Side-chain swaps in a minibinder against a Novosphingobium thioesterase

The target was a thioesterase from Novosphingobium.

Target sequence: MAKPDPALLDASRYPFHHQIVPRFADLDLNRHINNVTMAAYIEDARVRFYEASGYRKHLTGLSTMVVSLNLEYLNQTHYPDPVTIACAVERVGRTSMTMIHVVTQNEVPVVFSRCVTVAVDASGQTVAIPELLNEWTLRP

Starting minibinder sequence: MSEIERAIYEALRRAGVEGEVRIEKVDDDRYEVYLEDDDEPFALVEVLPSPEYPDNKFVHVAIYDEDGGLVSEKILPIPH

Predicted starting complex, target first:
Amino acid sequence: MAKPDPALLDASRYPFHHQIVPRFADLDLNRHINNVTMAAYIEDARVRFYEASGYRKHLTGLSTMVVSLNLEYLNQTHYPDPVTIACAVERVGRTSMTMIHVVTQNEVPVVFSRCVTVAVDASGQTVAIPELLNEWTLRP
Amino acid sequence: MSEIERAIYEALRRAGVEGEVRIEKVDDDRYEVYLEDDDEPFALVEVLPSPEYPDNKFVHVAIYDEDGGLVSEKILPIPH
Repeated sequence: MAKPDPALLDASRYPFHHQIVPRFADLDLNRHINNVTMAAYIEDARVRFYEASGYRKHLTGLSTMVVSLNLEYLNQTHYPDPVTIACAVERVGRTSMTMIHVVTQNEVPVVFSRCVTVAVDASGQTVAIPELLNEWTLRP
Repeated sequence: MSEIERAIYEALRRAGVEGEVRIEKVDDDRYEVYLEDDDEPFALVEVLPSPEYPDNKFVHVAIYDEDGGLVSEKILPIPH
């Protein structure tokens, strides 16, 4: 299996962090955080990133559509310790944005995710997105 | 090769899967992927429409290790 570039797993390089405390109901039969729930945690952190970065205000009248999603499950998770979802912009294209996320628990990377979205209008046509997210990329 | 199969191969390529695989259609929207002579799939595929734009279809590829643990998921558009 292909592993993410180790440089992408350093959560300290990410400009945005959000912590979630797992609930017992979030666990699978092996008492690890369910993969569907983990994806939902990452999505929640992404939405919070849109607010924190001011990106949501630039999407007035527009929607985002996920066109590609990759999740790599690197290590098992444990209850009840919190997880931290780090978010950064990897790339901004004319109509698309690529976001990366690393989820850590006790400073151990447990999930890496890359998500590509496009901005769409009410008819479903892709539209240009703002270029105002450069400060939200990975730090050197 | 169908556009669905092309999208499945692309997902496998991005996951670093090498070598020949066998893709079997098991339902209208479901496929299984096998290595060589294995009789158990290592990847499960669903074809999913976009909820907002139903003409836009995606493959969801879930890839498992030998112990049945989920190691990777890919969601990619089907071209067309």

All structures and binding outcomes described here were predicted by computer rather than measured.

1. The first mutant, V71Y + I75V, scored below the reference, meaning the best design so far, here the starting one. Both positions lay in the binder's fifth strand, where V71 and I75 made backbone hydrogen bonds with target Y73 and L69 and packed against target M1 and L69, respectively. The mutant could not be docked reliably. A bulkier residue at 71 or a shorter one at 75 may have disturbed the strand pairing.

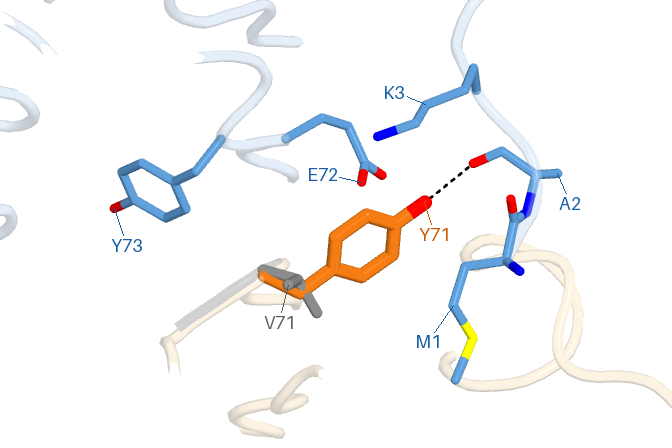
V71Y is shown near target M1, A2 and Y73, with the old side chain gray, the new one orange and target residues blue. Each close-up shows one of several predicted models, with close polar atoms joined by dashes; the discussion ignores those that don't recur across predictions.

2. E73D + I75P also scored below the reference. Binder E73 had paired with the backbone of target L71, while hydrogen-bonding to and resting against target Y73. No dependable binding mode emerged for the mutant. Proline has no amide hydrogen to donate, so it plausibly broke the pairing with target L69, although the shorter aspartate could have contributed.

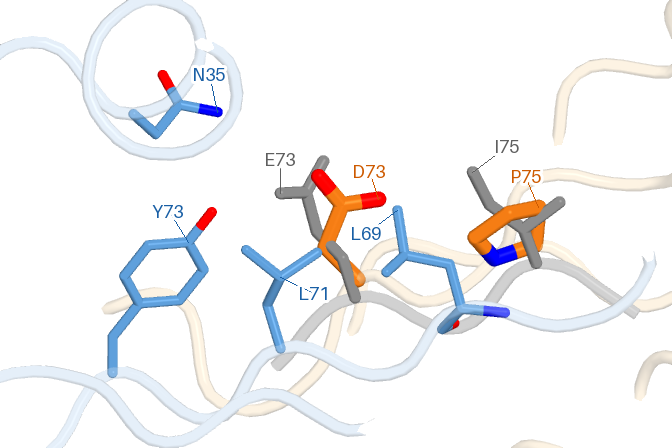
E73D + I75P is overlaid on the earlier design's pose, beside target L69, L71 and Y73.

3. Y53W + L70V scored level with the reference. In one binder loop, Y53 had covered target M65, V120 and G124, whereas tryptophan kept only M65. In another, L70 had met target N35 and Y73, whereas valine kept only Y73. The binder also lost contacts with target M1, A2 and V67, but gained others with V66 and S68, which may have compensated.

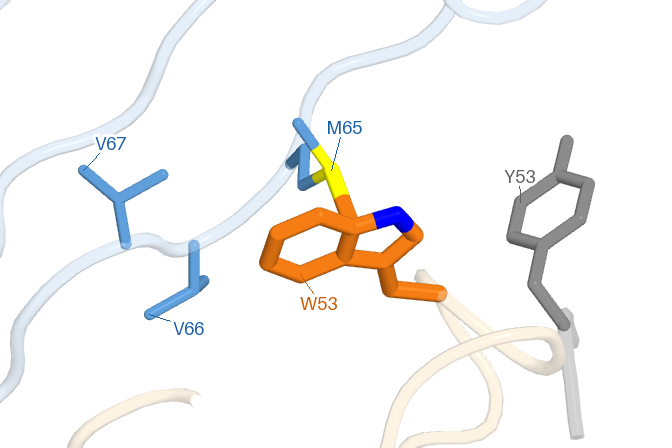
Y53W is shown near target M65, V66 and V67, with the old binder overlaid on the new pose.

4. With Y53W + I75P, the design scored below the reference, and its placement on the target became uncertain. Tryptophan at 53 had just been tolerated in another combination, while both mutants carrying proline at 75 had lost ground. The likelier cause was therefore disruption of the backbone bond from binder position 75 to target L69.

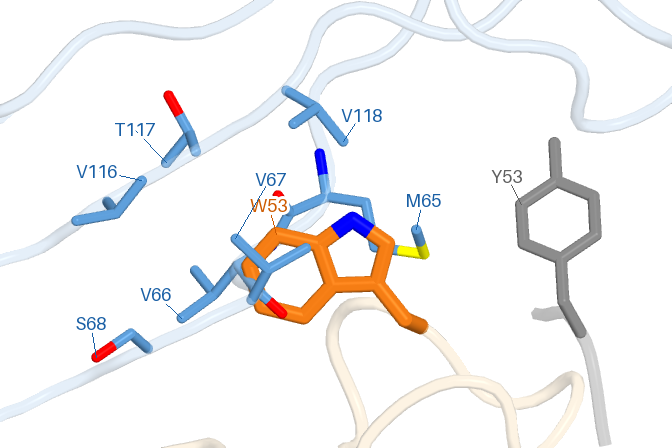
Y53W appears near target M65, V66 and V67, with the mutant overlaid on the earlier design's pose.

5. K74I + I75L scored above the reference and replaced it. In the fifth strand, binder K74 had packed against and hydrogen-bonded to target N70 and formed a salt bridge with target E72; isoleucine only grazed target L69 and N70. Binder L75 kept the backbone bond to target L69 but lost the side-chain packing. These losses did not explain the gain, though isoleucine's preference for strands may have helped.

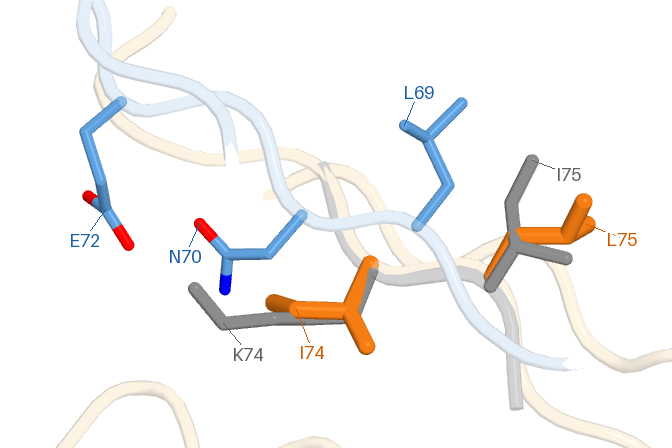
K74I + I75L is shown beside target L69, N70 and E72.

6. R14K + Y53M scored about the same as the new reference. R14, in the binder's first helix, had only brushed target S68, and lysine made no lasting contact. Methionine at 53 stayed against target M65 but gave up V120. An aromatic ring at this position thus seemed dispensable.

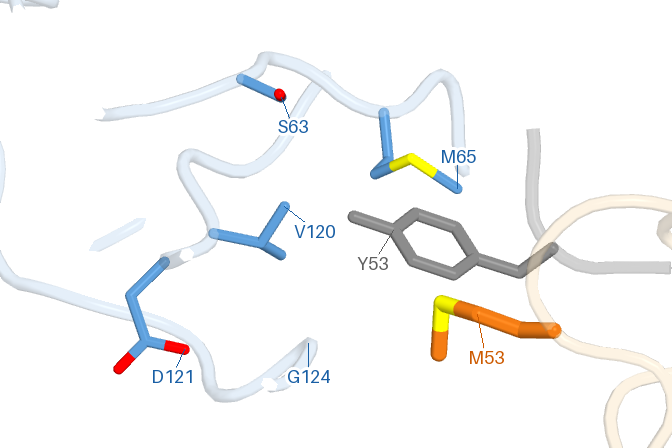
Y53M is shown near target S63, M65 and V120.

7. E52V + L70G scored far below the reference and yielded no reliable model of the complex. The binder's loop residue E52 had made only glancing contact with target T64, whereas L70 had nestled against target N35 and Y73. Glycine removes that side chain and loosens the backbone just before the pairing strand, which made it the more likely cause.

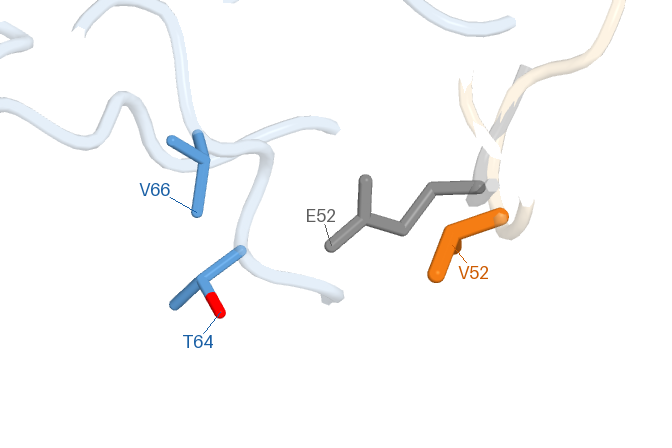
E52V is shown near target T64 and V66, with the mutant overlaid on the earlier design's pose.

8. The mutant V17E + S72N scored below the reference. Binder V17, in a loop, had packed against target M1, a contact that the charged glutamate did not maintain. Binder S72 had hydrogen-bonded to target E72, while asparagine merely skimmed target residues 70 to 73. Elsewhere, binder I74 settled against target N70 and Y53 left target V120. Either swap could have accounted for the drop.

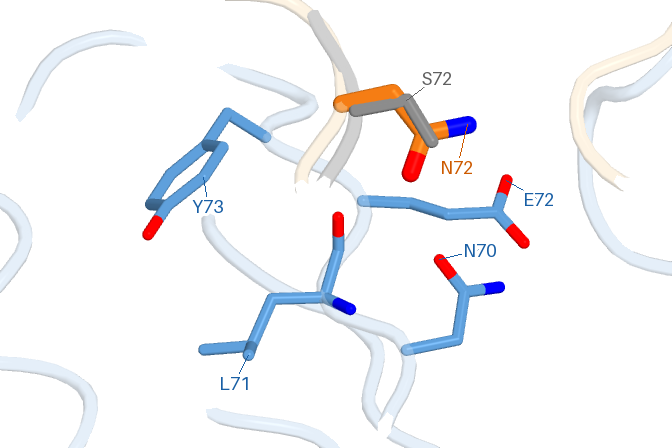
S72N is shown beside target N70, L71, E72 and Y73.

9. Y53V + I63L neither rose above nor fell below the reference. Valine at 53 no longer reached target M65 or V120, and leucine at 63, in the binder's fourth strand, preserved the packing against target M1. Binder F58 lost target V67, while binder E73 and I74 gained contacts with target N70. Even losing all steady contact at 53 appeared tolerable in this combination.

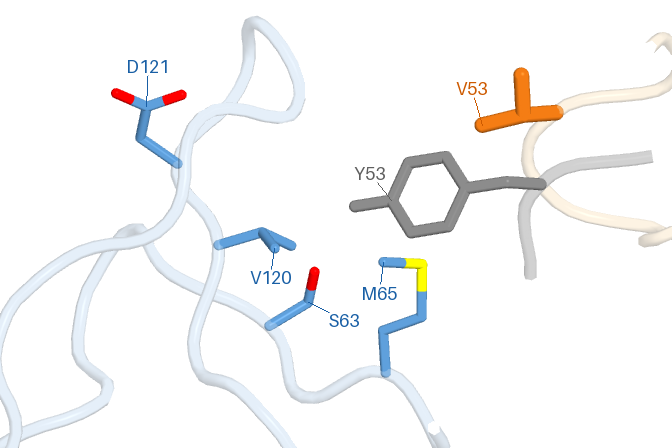
Y53V is shown near target S63, M65 and V120.

10. F42I + N56I scored below the reference. F42, in the binder's third strand, had lain against target M1, and the smaller isoleucine lost that contact. At 56, in the fourth strand, both side chains made only marginal contact with target M65. Binder R14 gained a hydrogen bond to target S68 and P77 gained packing on target V67, but these may not have made up for the missing ring.

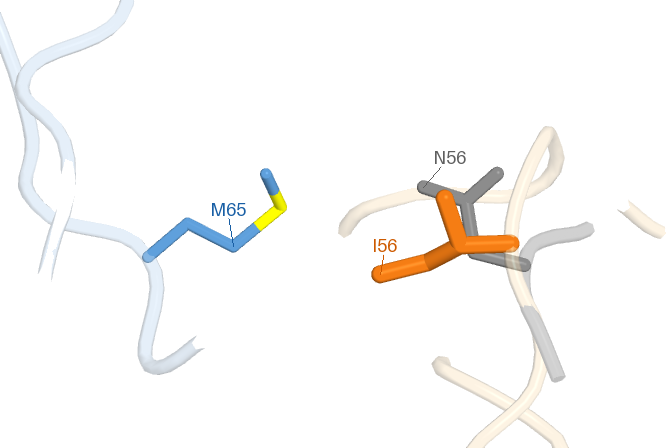
N56I is shown next to target M65.

11. Y53F + F58L scored far below the reference, and the model could not settle on a bound position. Binder Y53 had covered target M65 and V120, and F58, in the fourth strand, had rested against target V67. Since position 53 had accepted much larger changes than the loss of a hydroxyl, suspicion fell on F58L. The ring might have supported the binder's own fold as well as the interface.

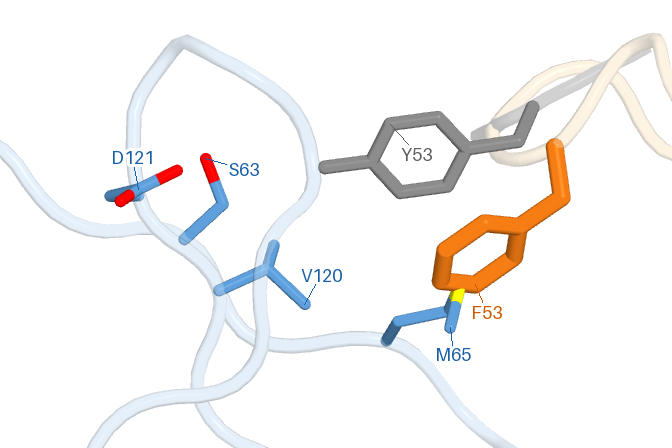
Y53F appears near target M65 and V120, with the mutant overlaid on the earlier design's pose.

12. F42L + L70G likewise scored far below the reference, with no trustworthy placement. The swaps replaced the binder ring that met target M1 and removed the side chain that met target N35 and Y73. Both mutants with glycine at 70 had now fallen steeply, and both that replaced F42 had fallen as well, so each swap may have done harm.

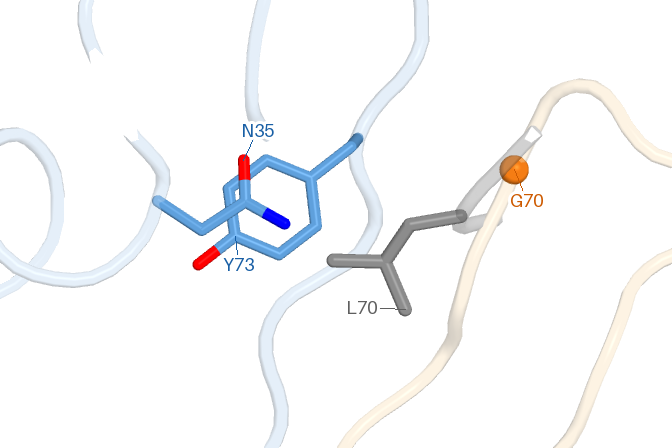
L70G is shown beside target N35 and Y73.

13. For I63P + L75F, the result was a score far below the reference. Binder I63 had packed against target M1, and L75 had paired with the backbone of target L69; the mutant's contacts could not be established. Proline within the fourth strand could have distorted the binder's sheet, and phenylalanine could have crowded the pairing edge.

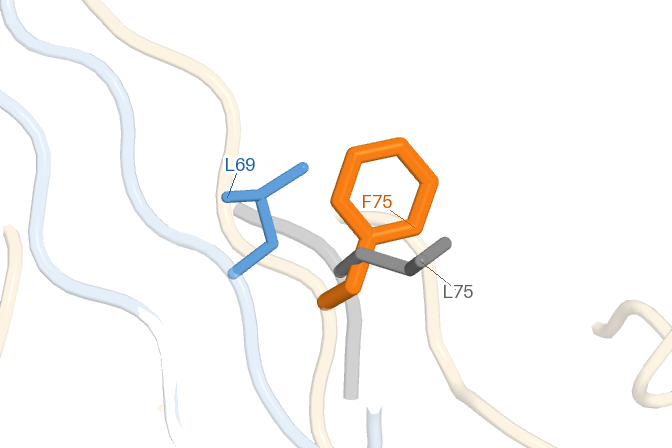
L75F is shown next to target L69.

14. R14M + Y53F scored above the reference and was carried forward. Methionine at 14 gave up the binder's faint contact with target S68. Binder F53 packed against target M65 and G124, where tyrosine had met M65 and V120. Phenylalanine suits a largely nonpolar patch, but the contact changes were small and neither swap could be credited alone. The result did strengthen the case against F58L in mutant 11.

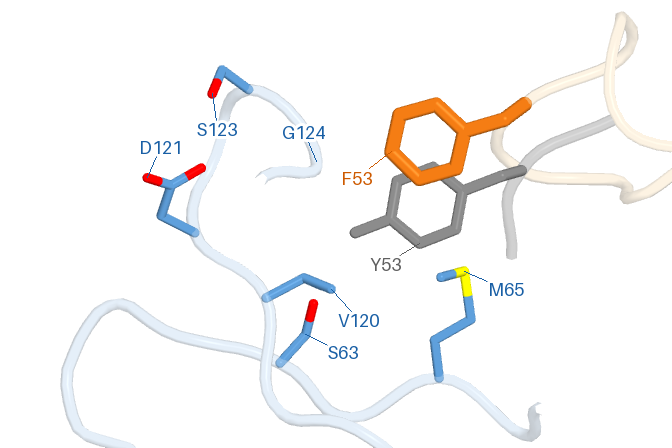
Y53F is shown near target M65, V120 and G124.

15. D29E + P77L scored far above the reference and became the new one. Position 29, in a binder loop, made no persistent target contact before or after. P77, in the fifth strand, had scarcely reached target V67, whereas leucine packed against target M65 and V67 and formed a backbone hydrogen bond with V67. Replacing proline frees an amide hydrogen, so P77L probably extended the strand pairing while covering a hydrophobic patch, though it was not tested alone. Binder F42 took up contact with target M1 as V71 lost it, and F53 left target G124.

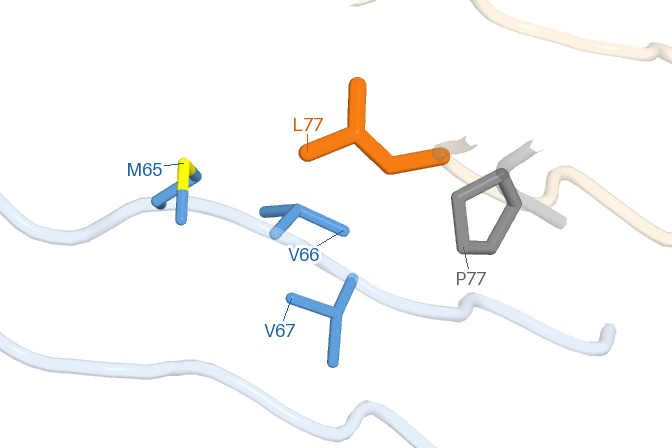
P77L is shown beside target M65, V66 and V67.

16. S72N + E73V scored on a par with this reference. Binder position 72 exchanged its hydrogen bond to target E72 for one to target N70. Valine at 73 retained the backbone bond to target L71 and packed against target L71 and Y73, but lost the hydrogen bond to Y73. Added nonpolar contact seemed able to stand in for that polar one.

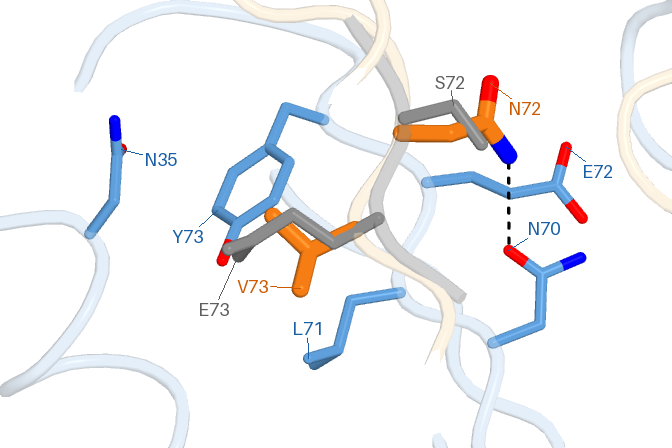
S72N + E73V is shown beside target N70, L71, E72 and Y73.

17. N56K + S72N again scored about even with the reference. The longer lysine at binder position 56 lay against target M65, which asparagine had only brushed, and binder N72 once more bonded to target N70 instead of E72. Having been tolerated twice, S72N now looked less likely than V17E to explain mutant 8, although it had formed no such bond in that earlier background.

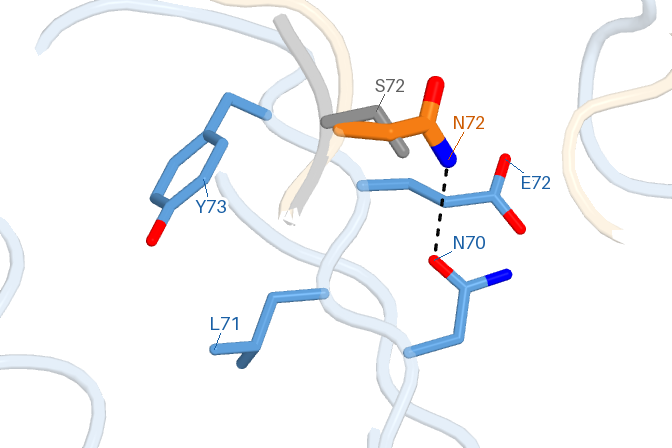
S72N is shown near target N70 and E72.

18. L70Y + E73D scored far below the reference. Tyrosine at binder position 70 still packed against target N35 and Y73, aspartate kept the glutamate's contacts with target L71 and Y73, and binder V71 regained target M1. The contacts therefore did not account for the fall. Aspartate's poor fit to strands, consistent with mutant 2, or the bulk of tyrosine might have been responsible.

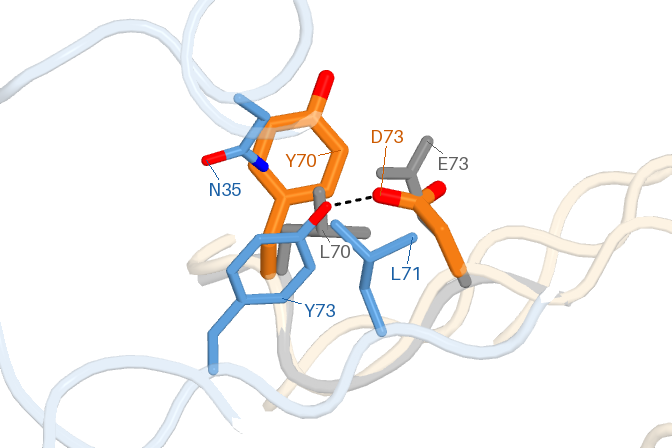
L70Y + E73D is shown beside target N35, L71 and Y73.

The best design overall was mutant 15, which carried R14M + D29E + Y53F + K74I + I75L + P77L. It scored far above the starting design, and its interface was predicted with confidence.

Final sequence: MSEIERAIYEALRMAGVEGEVRIEKVDDERYEVYLEDDDEPFALVEVLPSPEFPDNKFVHVAIYDEDGGLVSEILLLIPH

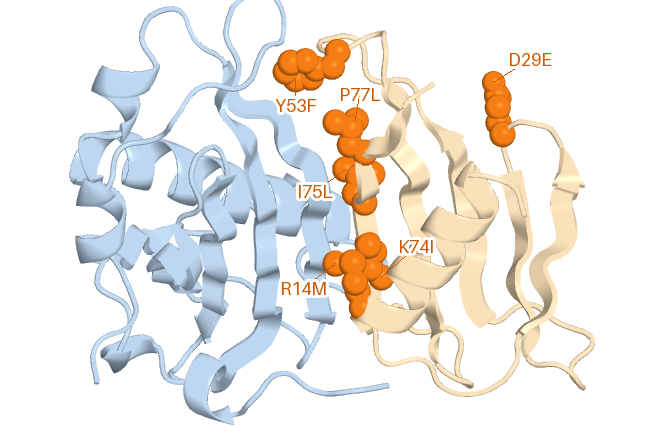
The final complex is shown with the target pale blue, the binder pale orange and the side chains that differ from the start as orange spheres.

Above all, the predictions favored an unbroken binder strand paired with the target's strand, with backbone hydrogen bonds from binder V71, E73, L75 and L77 to target Y73, L71, L69 and V67, respectively. Leucine at 77, covering target M65 and V67, accompanied the largest gain, and binder L76 added packing against target S68. Along this strand, position 72 accepted serine or asparagine as a hydrogen-bonding side chain, 73 accepted glutamate or valine, and 74 did not need its salt bridge.

Around the strand, the predictions favored hydrophobic side chains. Binder position 70 suited leucine, or valine, against target Y73. Binder V17, F42 and I63 gathered around target M1, with leucine tolerated at 63, while binder A15 made a backbone bond to target A2. Phenylalanine at 53 covered target M65 and V120, although that position was permissive, and phenylalanine at 58 appeared worth keeping.

Because every swap was tested with a partner, the features to avoid remained inferences. The predictions disfavored proline in the binder's strands at 63, 75 and 77, glycine at 70, aspartate at 73, glutamate at 17, and smaller aliphatic residues in place of F42 or F58. Larger aromatic residues at 70, 71 and 75 also appeared only in mutants that scored below their reference.